Scientist: The target is the bacterial thiosulfate sulfurtransferase GlpE.

Target sequence: MTVKPMHYKCIHVQEAQELLNDPGTVIVDIRDKVSFQAGNIPNSINLSNEDIVDFLDSTDRKAPLLIYCYHGINSKDAAEYFVNNGFHTVFSLDGGYSEFSQQKL

Starting binder sequence: NEEEMDREIDIDEILTEEFQEELKRRMRELGEDEIAENLDKVFDTALRARPRTYKELRSLIKMRLGILQFDISPEQLDKVLAVVEEQVRRKAAQ

The predicted pose of the binder on its target:
């Protein structure tokens, strides 16, 4: 088995547009339930509402994974975890939901 | 250190009942009662996810506490991780 890179990439909302619009991208919201219910990125899965073990067992390691939190800090820790758990293509959204929600469409 | 981050672990030997209680007690002694209250969920996740290296365990703890306590600071995480690292080193010294 080839040892894969142990890195994730940080991207901002503008860079993330193609990922956000790709139905193959798994978008993970790691914020608390209240924050998620108040507003979220379309098609995202709130990880705090799901068993992480079930998520790991049901998610294709080759699917692109985009992880966000509120400000883009805690999502880096989650991105690191998923890379260490065998996900091939992992992104952390810089600026988090805060910057996403402020963009003009 | 990089070598310690790749160290293989047996999660059952790391997260003994004794260590789980030790970590909760030490967090309470440091005034981190909210962290101590969340640790049982972290232990459950780790025992079910079965991290195989310290690096996997370390990043799992950071992620899980970040979900449970979304405003947790790097300094608060360092308190938890320091005690976990002590335990990993203890078990590796055998």
């Amino acid at each position: 088995m080839t040892v894969k890179p142990m890195h994730y990439k940080c991207i901002h909302v503008q860079e993330a547009q193609e990922l956000l619009n790709d139905p193959g991208t798994v978008i993970v919201d790691i914020r608390d339930k209240v924050s998620f219910q108040a507003g979220n990125i379309p098609n995202s899965i709130n990880l705090s509402n799901e068993d992480i073990v079930d998520f790991l067992d049901s998610t294709d390691r080759k699917a692109p994974l985009l992880i966000y939190c509120y400000h883009g800090i805690n999502s880096k820790d989650a991105a690191e975890y998923f890379v260490n758990n065998g996900f091939h293509t992992v992104f952390s959204l810089d600026g988090g939901y805060s910057e996403f929600s402020q963009q003009k469409l | 250190n990089e070598e310690e981050m790749d160290r293989e672990i047996d999660i059952d030997e790391i997260l003994t009942e004794e260590f789980q209680e030790e970590l909760k007690r030490r967090m309470r002694e440091l005034g981190e009662d909210e962290i101590a209250e969340n640790l049982d969920k972290v232990f459950d996740t780790a025992l079910r996810a079965r991290p195989r290296t310290y690096k996997e365990l370390r990043s799992l703890i950071k992620m899980r506490l970040g979900i449970l306590q979304f405003d947790i600071s790097p300094e608060q995480l360092d308190k938890v991780l320091a005690v976990v690292e002590e335990q990993v080193r203890r078990k590796a010294a055998q």

All complex structures and binding outcomes here are computed predictions rather than measurements.

Are the binder mutations Ser59 to Ala and Lys62 to Val, together, expected to enhance or reduce affinity?

Colleague: They are expected to reduce it greatly. In the binder's fourth helix, Ser59 rests against target Glu80 and Tyr81 and hydrogen-bonds to Asn84, while Lys62 forms salt bridges with target Asp77 and Glu80. Neither new side chain can make those polar interactions, and no reliable complex emerges. The blame can't be divided between them.

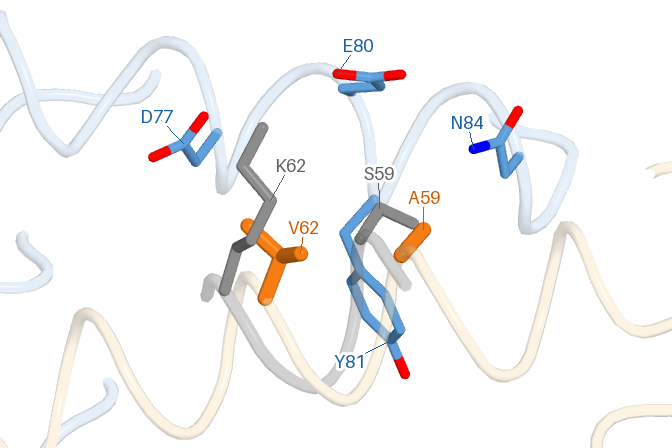
Ser59 to Ala and Lys62 to Val, with old side chains gray, new ones orange, and target Asp77, Glu80, Tyr81 and Asn84 blue. Dashes in these pictures mark polar contacts in a single prediction; the description keeps to bonds found in a majority of the models.

Scientist: What would you anticipate from Lys62 to Arg alone?

Colleague: A decline in predicted binding. Arginine keeps the positive charge that pairs with target Asp77 and Glu80, yet the binder's placement becomes uncertain. Charge alone seems insufficient in this sequence.

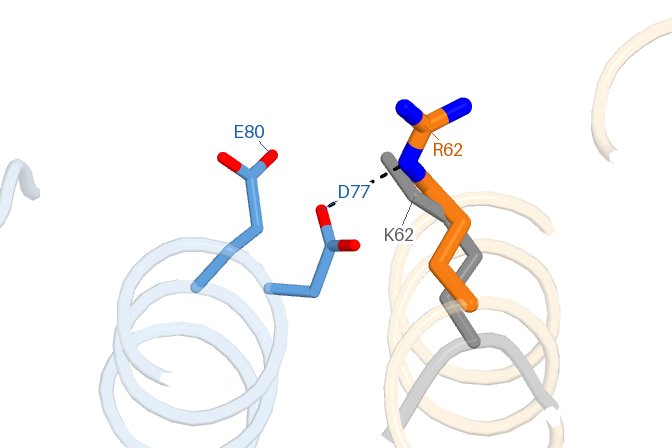
Lys62 to Arg, beside target Asp77 and Glu80.

Scientist: Any binding benefit from Leu60 to Phe?

Colleague: None, it's a large predicted liability. Leu60 lies against target Tyr81, and with phenylalanine there is no dependable bound arrangement. The rigid ring may fit poorly where leucine sits.

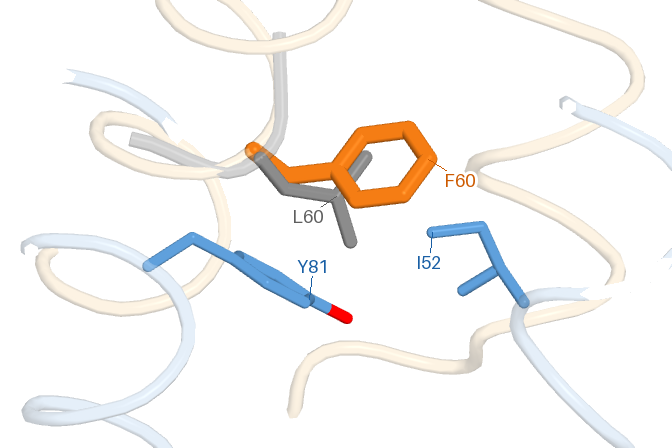
Leu60 to Phe, near target Ile52 and Tyr81.

Scientist: Would Leu60 to Tyr make a stronger or weaker binder?

Colleague: Much weaker, as modelled. Replacing the leucine against target Tyr81 again leaves the docking unresolved. Both rings fare badly, with or without a hydroxyl, which suggests a problem of size or shape.

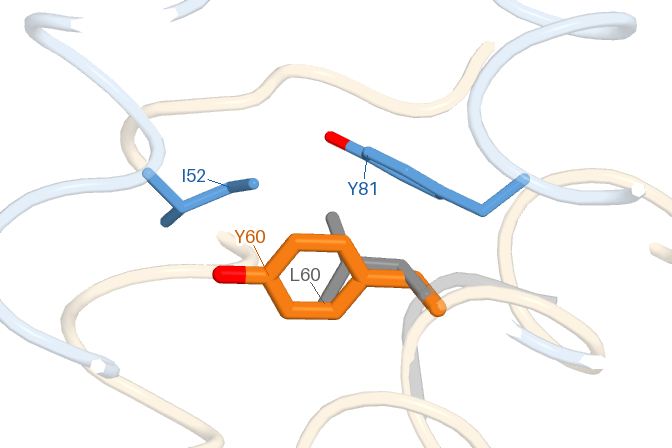
Leu60 to Tyr, near target Ile52 and Tyr81.

Scientist: Should Glu56 to Phe with Lys62 to Arg raise or lower affinity?

Colleague: The pair is expected to lower it sharply. In the parent sequence, Glu56 touches target Asn84 and Lys62 pairs with Asp77 and Glu80, but this design can't be placed reliably. It falls further than Arg62 alone, so a ring beside polar Asn84 probably adds to the harm.

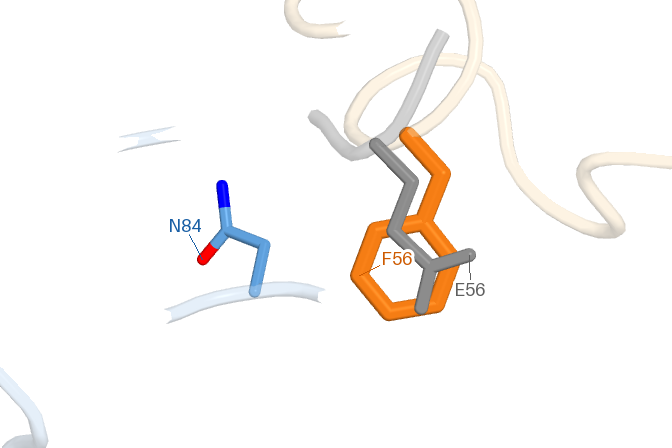
Glu56 to Phe, beside target Asn84.

Scientist: If you tried Lys55 to Arg with Lys62 to Arg, what would you anticipate?

Colleague: Essentially no change in predicted binding, so the parent sequence stays. Arg55 touches target Asn84 as lysine does, and Arg62 keeps the salt bridge to Asp77 but loses Glu80. Since Arg62 alone is unfavorable, Arg55 may compensate, though its contacts don't show how.

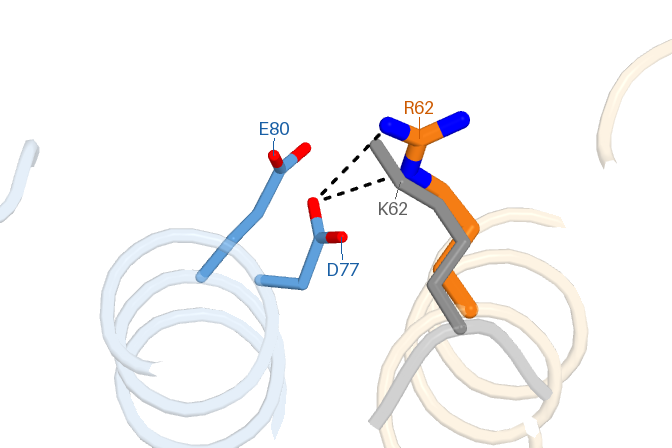
Lys62 to Arg, facing target Asp77 and Glu80.

Scientist: Does binding gain anything from Arg48 to Lys?

Colleague: No, the predicted cost is large. Arg48, in the binder's third helix, forms a salt bridge with target Asp51 and leans on Val53. With lysine, no trustworthy complex appears. Arginine's longer reach and broad charged tip may matter here.

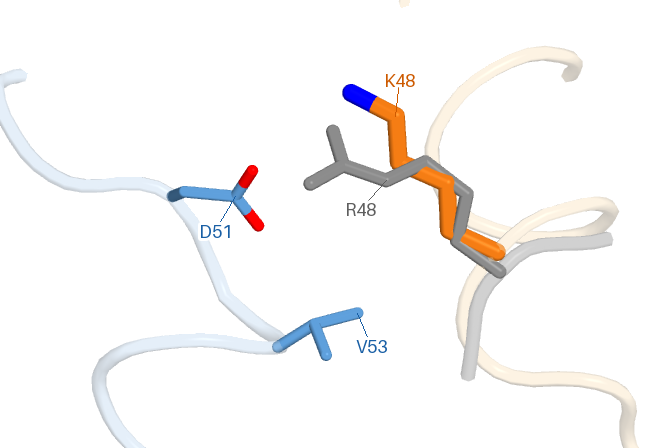
Arg48 to Lys, near target Asp51 and Val53.

Scientist: With Leu77 to Lys, would you call the binder stronger or weaker?

Colleague: Much stronger by prediction, and this becomes the parent sequence. Leu77, in the binder's fifth helix, only grazes target Asp77. Lysine forms a salt bridge with that aspartate and a hydrogen bond to target Asn74, so an amine appears to suit this polar patch far better than a hydrocarbon. Binder Arg64 also gains contact with target Ile52.

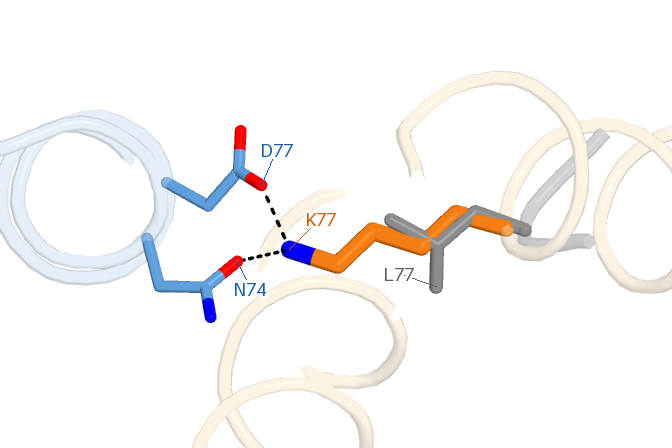
Binder Leu77 to Lys, beside target Asn74 and Asp77.

Scientist: Is Lys55 to His expected to enhance or reduce affinity?

Colleague: Expected to reduce it. Both residues touch target Asn84, but a backbone hydrogen bond gives way to one from histidine's side chain. Elsewhere, binder Glu56 gains a hydrogen bond to target Asn85, and binder Ile67 loses contact with target Leu47. These mixed changes offer no clear explanation.

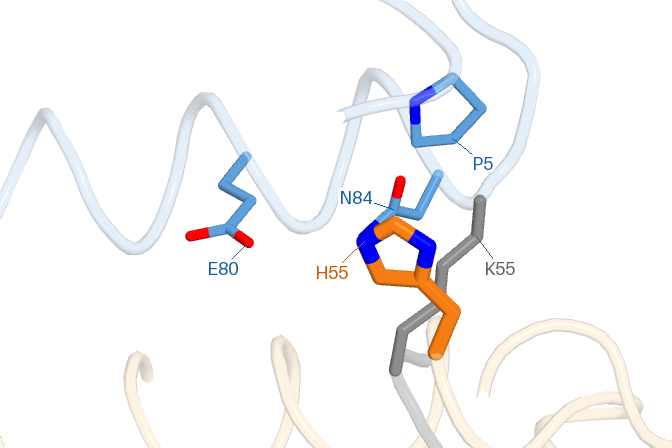
Lys55 to His, with target Pro5, Glu80 and Asn84.

Scientist: What outcome would you anticipate from Lys55 to Arg plus Glu56 to Gln?

Colleague: An improvement in predicted binding, and both mutations carry forward. Arg55 stays against target Asn84, though without lysine's backbone hydrogen bond. Glu56 hardly reaches target Tyr81 and Asn84, whereas Gln56 settles against Asn84 and hydrogen-bonds to its backbone. Glutamine's amide can donate a hydrogen bond, unlike a carboxylate, which may help, but neither mutation can take sole credit.

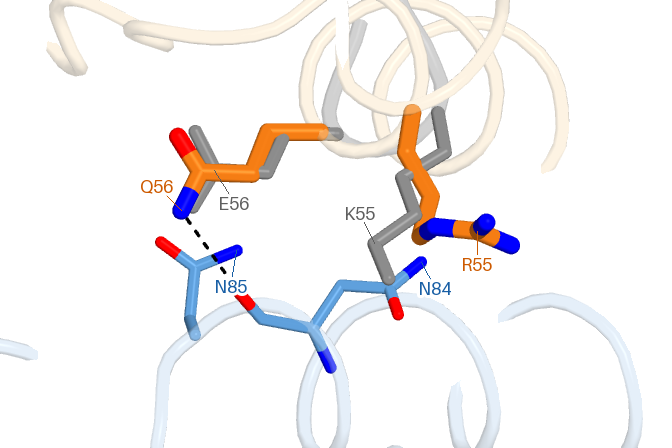
Lys55 to Arg and Glu56 to Gln, near target Asn84 and Asn85.

Scientist: Any benefit from Arg64 to Asp together with Phe70 to Ile?

Colleague: No predicted benefit, and no harm, so neither is kept. Arg64 has no consistent partner in the current parent sequence, while Asp64 touches and hydrogen-bonds to target Asn49. Ile70, however, gives up the binder loop's contact with target Tyr70 and its backbone hydrogen bond to Asn74. Binder Ile67 and Gln69 gain contacts with target Asn49 and Asp32, respectively, and binder Arg48 loses its salt bridge. The gains and losses may cancel.

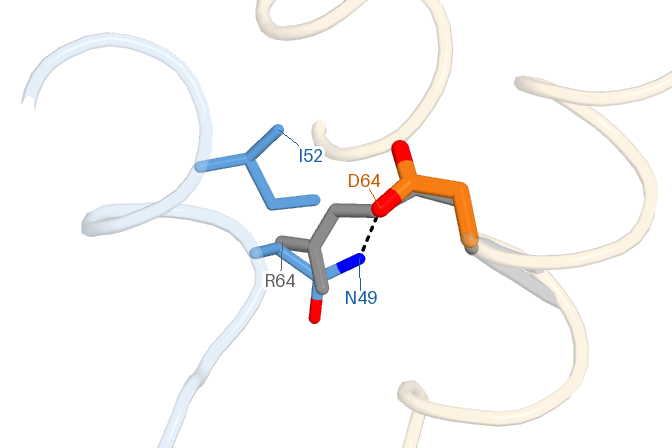
Arg64 to Asp, near target Asn49 and Ile52.

Scientist: In this parent sequence, does Lys62 to Arg give a stronger or weaker binder?

Colleague: Neither. Predicted binding is comparable, and lysine stays. Arginine holds the salt bridge to target Asp77 and drops the one to Glu80. As in the earlier design containing Arg55, the swap is tolerated without offering an advantage.

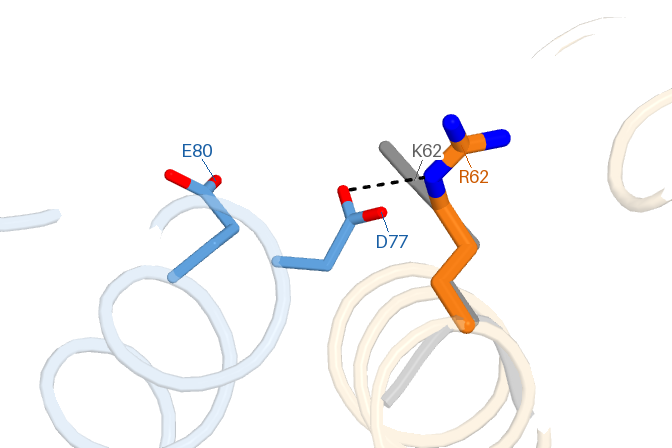
Lys62 to Arg, alongside target Asp77 and Glu80.

Scientist: Should Gly66 to Leu enhance or reduce affinity?

Colleague: It is expected to reduce it greatly. Gly66 makes a backbone hydrogen bond to target Asn74, which leucine merely touches. Binder Ile67 loses target Ile30, and binder Phe70 loses both target Tyr70 and its hydrogen bond to Asn74. Glycine probably permits a close approach that a bulky side chain obstructs.

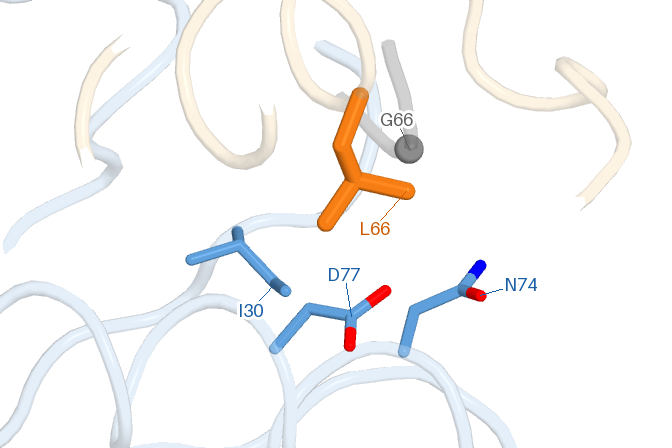
Gly66 to Leu, with target Ile30, Asn74 and Asp77.

Scientist: What would you anticipate if you tried Lys62 to Tyr?

Colleague: A steep decline in predicted binding. Tyrosine still lies against target Asp77, but the salt bridges to Asp77 and Glu80 are gone. Because arginine is tolerated in this same parent sequence, positive charge seems to be the missing feature.

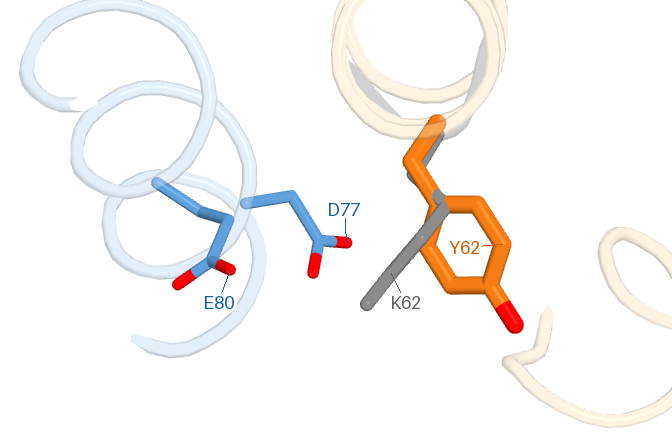
Lys62 to Tyr, beside target Asp77 and Glu80.

Scientist: Is there a binding benefit from Leu60 to Met with Ile67 to His?

Colleague: None, they are a major predicted liability. Met60 still meets target Tyr81, and His67 keeps target Ile30 but loses Ser48. Binder Thr45 and Met63 both lose target Ile52, and binder Arg48 loses its salt bridge. New contacts from binder Met63 to target Asp77 and binder Arg64 to target Asn49 don't make up for this. Disturbed hydrophobic packing is a plausible cause, and either mutation could be responsible.

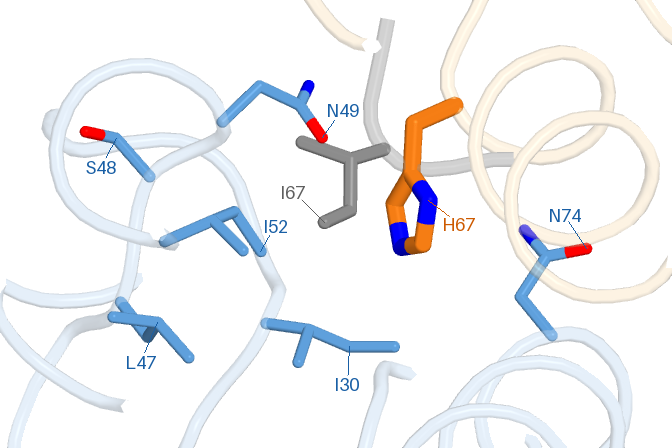
Ile67 to His, among target Ile30, Leu47, Ser48, Asn49, Ile52 and Asn74.

Scientist: Would Gln56 to Tyr leave the binder stronger or weaker?

Colleague: Far weaker, by prediction. Tyrosine retains both the contact with target Asn84 and the hydrogen bond to its backbone, so the contacts don't explain the drop. Along with the earlier phenylalanine design, it suggests that aromatic rings suit this position poorly.

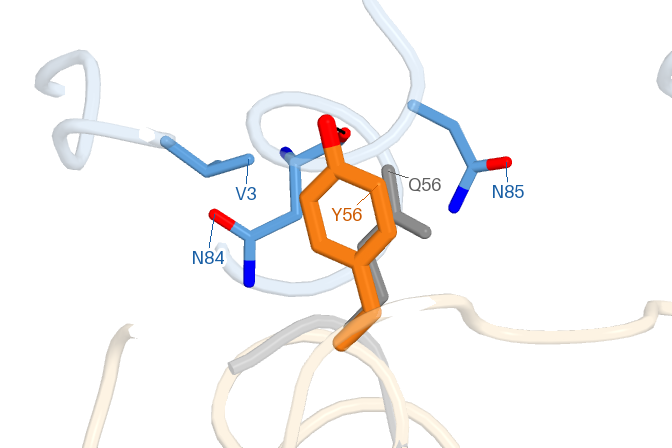
Gln56 to Tyr, near target Val3, Asn84 and Asn85.

Scientist: Is Arg64 to Leu expected to raise or lower affinity?

Colleague: Expected to raise it, and the mutation is kept. Where arginine lacks a stable partner, leucine rests against target Asn49. Binder Leu68 also meets Asn49, and binder Thr45 hydrogen-bonds to its backbone, although binder Arg48 loses the salt bridge to target Asp51. A shorter, uncharged side chain may let this region fit more closely.

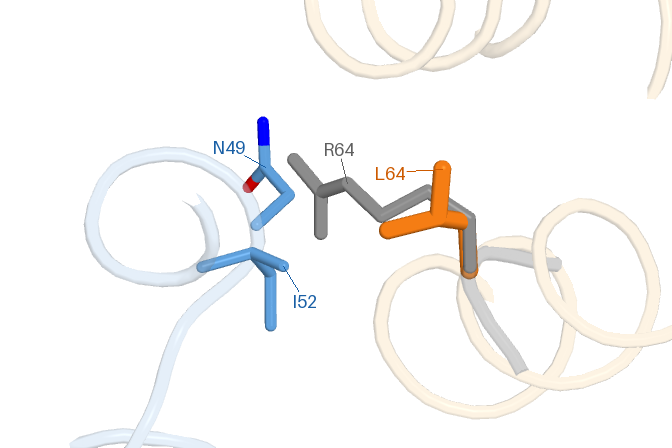
Arg64 to Leu, near target Asn49 and Ile52.

Scientist: Which design is best overall?

Colleague: The one combining Lys55 to Arg, Glu56 to Gln, Arg64 to Leu and Leu77 to Lys. Its predicted binding is far better than the starting binder's, and its interface is modelled with confidence.

Final sequence: NEEEMDREIDIDEILTEEFQEELKRRMRELGEDEIAENLDKVFDTALRARPRTYRQLRSLIKMLLGILQFDISPEQKDKVLAVVEEQVRRKAAQ

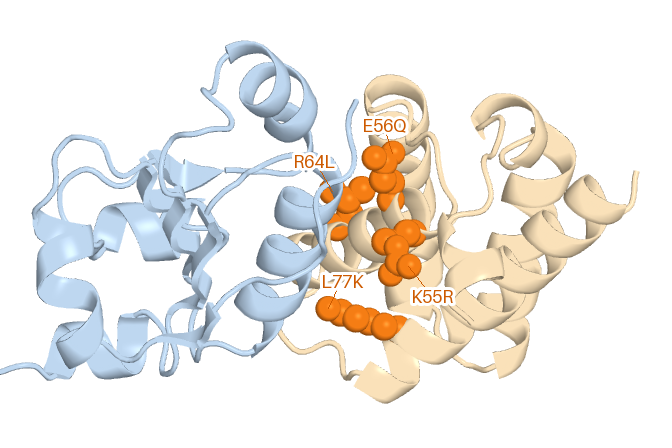
The whole final complex, with the target pale blue, the binder pale orange, and side chains that differ from the start as orange spheres.

Scientist: What does this target want from a binder?

Colleague: The predictions favor an interface carried by the binder's fourth helix. At its hydrophobic center, Met63 lies against target Ile52, Ala78, Tyr81 and Phe82, flanked by Leu60 on target Tyr81 and Ile67 on target Ile30 and Ser48. Leu64 and Leu68 cover target Asn49, supported by Thr45, while binder Arg48 rests on target Val53 and binder Phe70 on target Tyr70.

They also favor positive charge facing the target's acidic patch, with binder Lys62 and Lys77 both pairing with Asp77, and Lys62 reaching Glu80. Around target Asn84, they favor neutral hydrogen-bonding side chains, Gln56 and Ser59, with Arg55 alongside. Glycine at binder position 66 appears to leave room for target Asn74.

In the binder, the predictions argue against aromatic rings at 56 or 60, an uncharged residue at 62, bulk at 66, histidine at 55, lysine at 48, and Met60 combined with His67.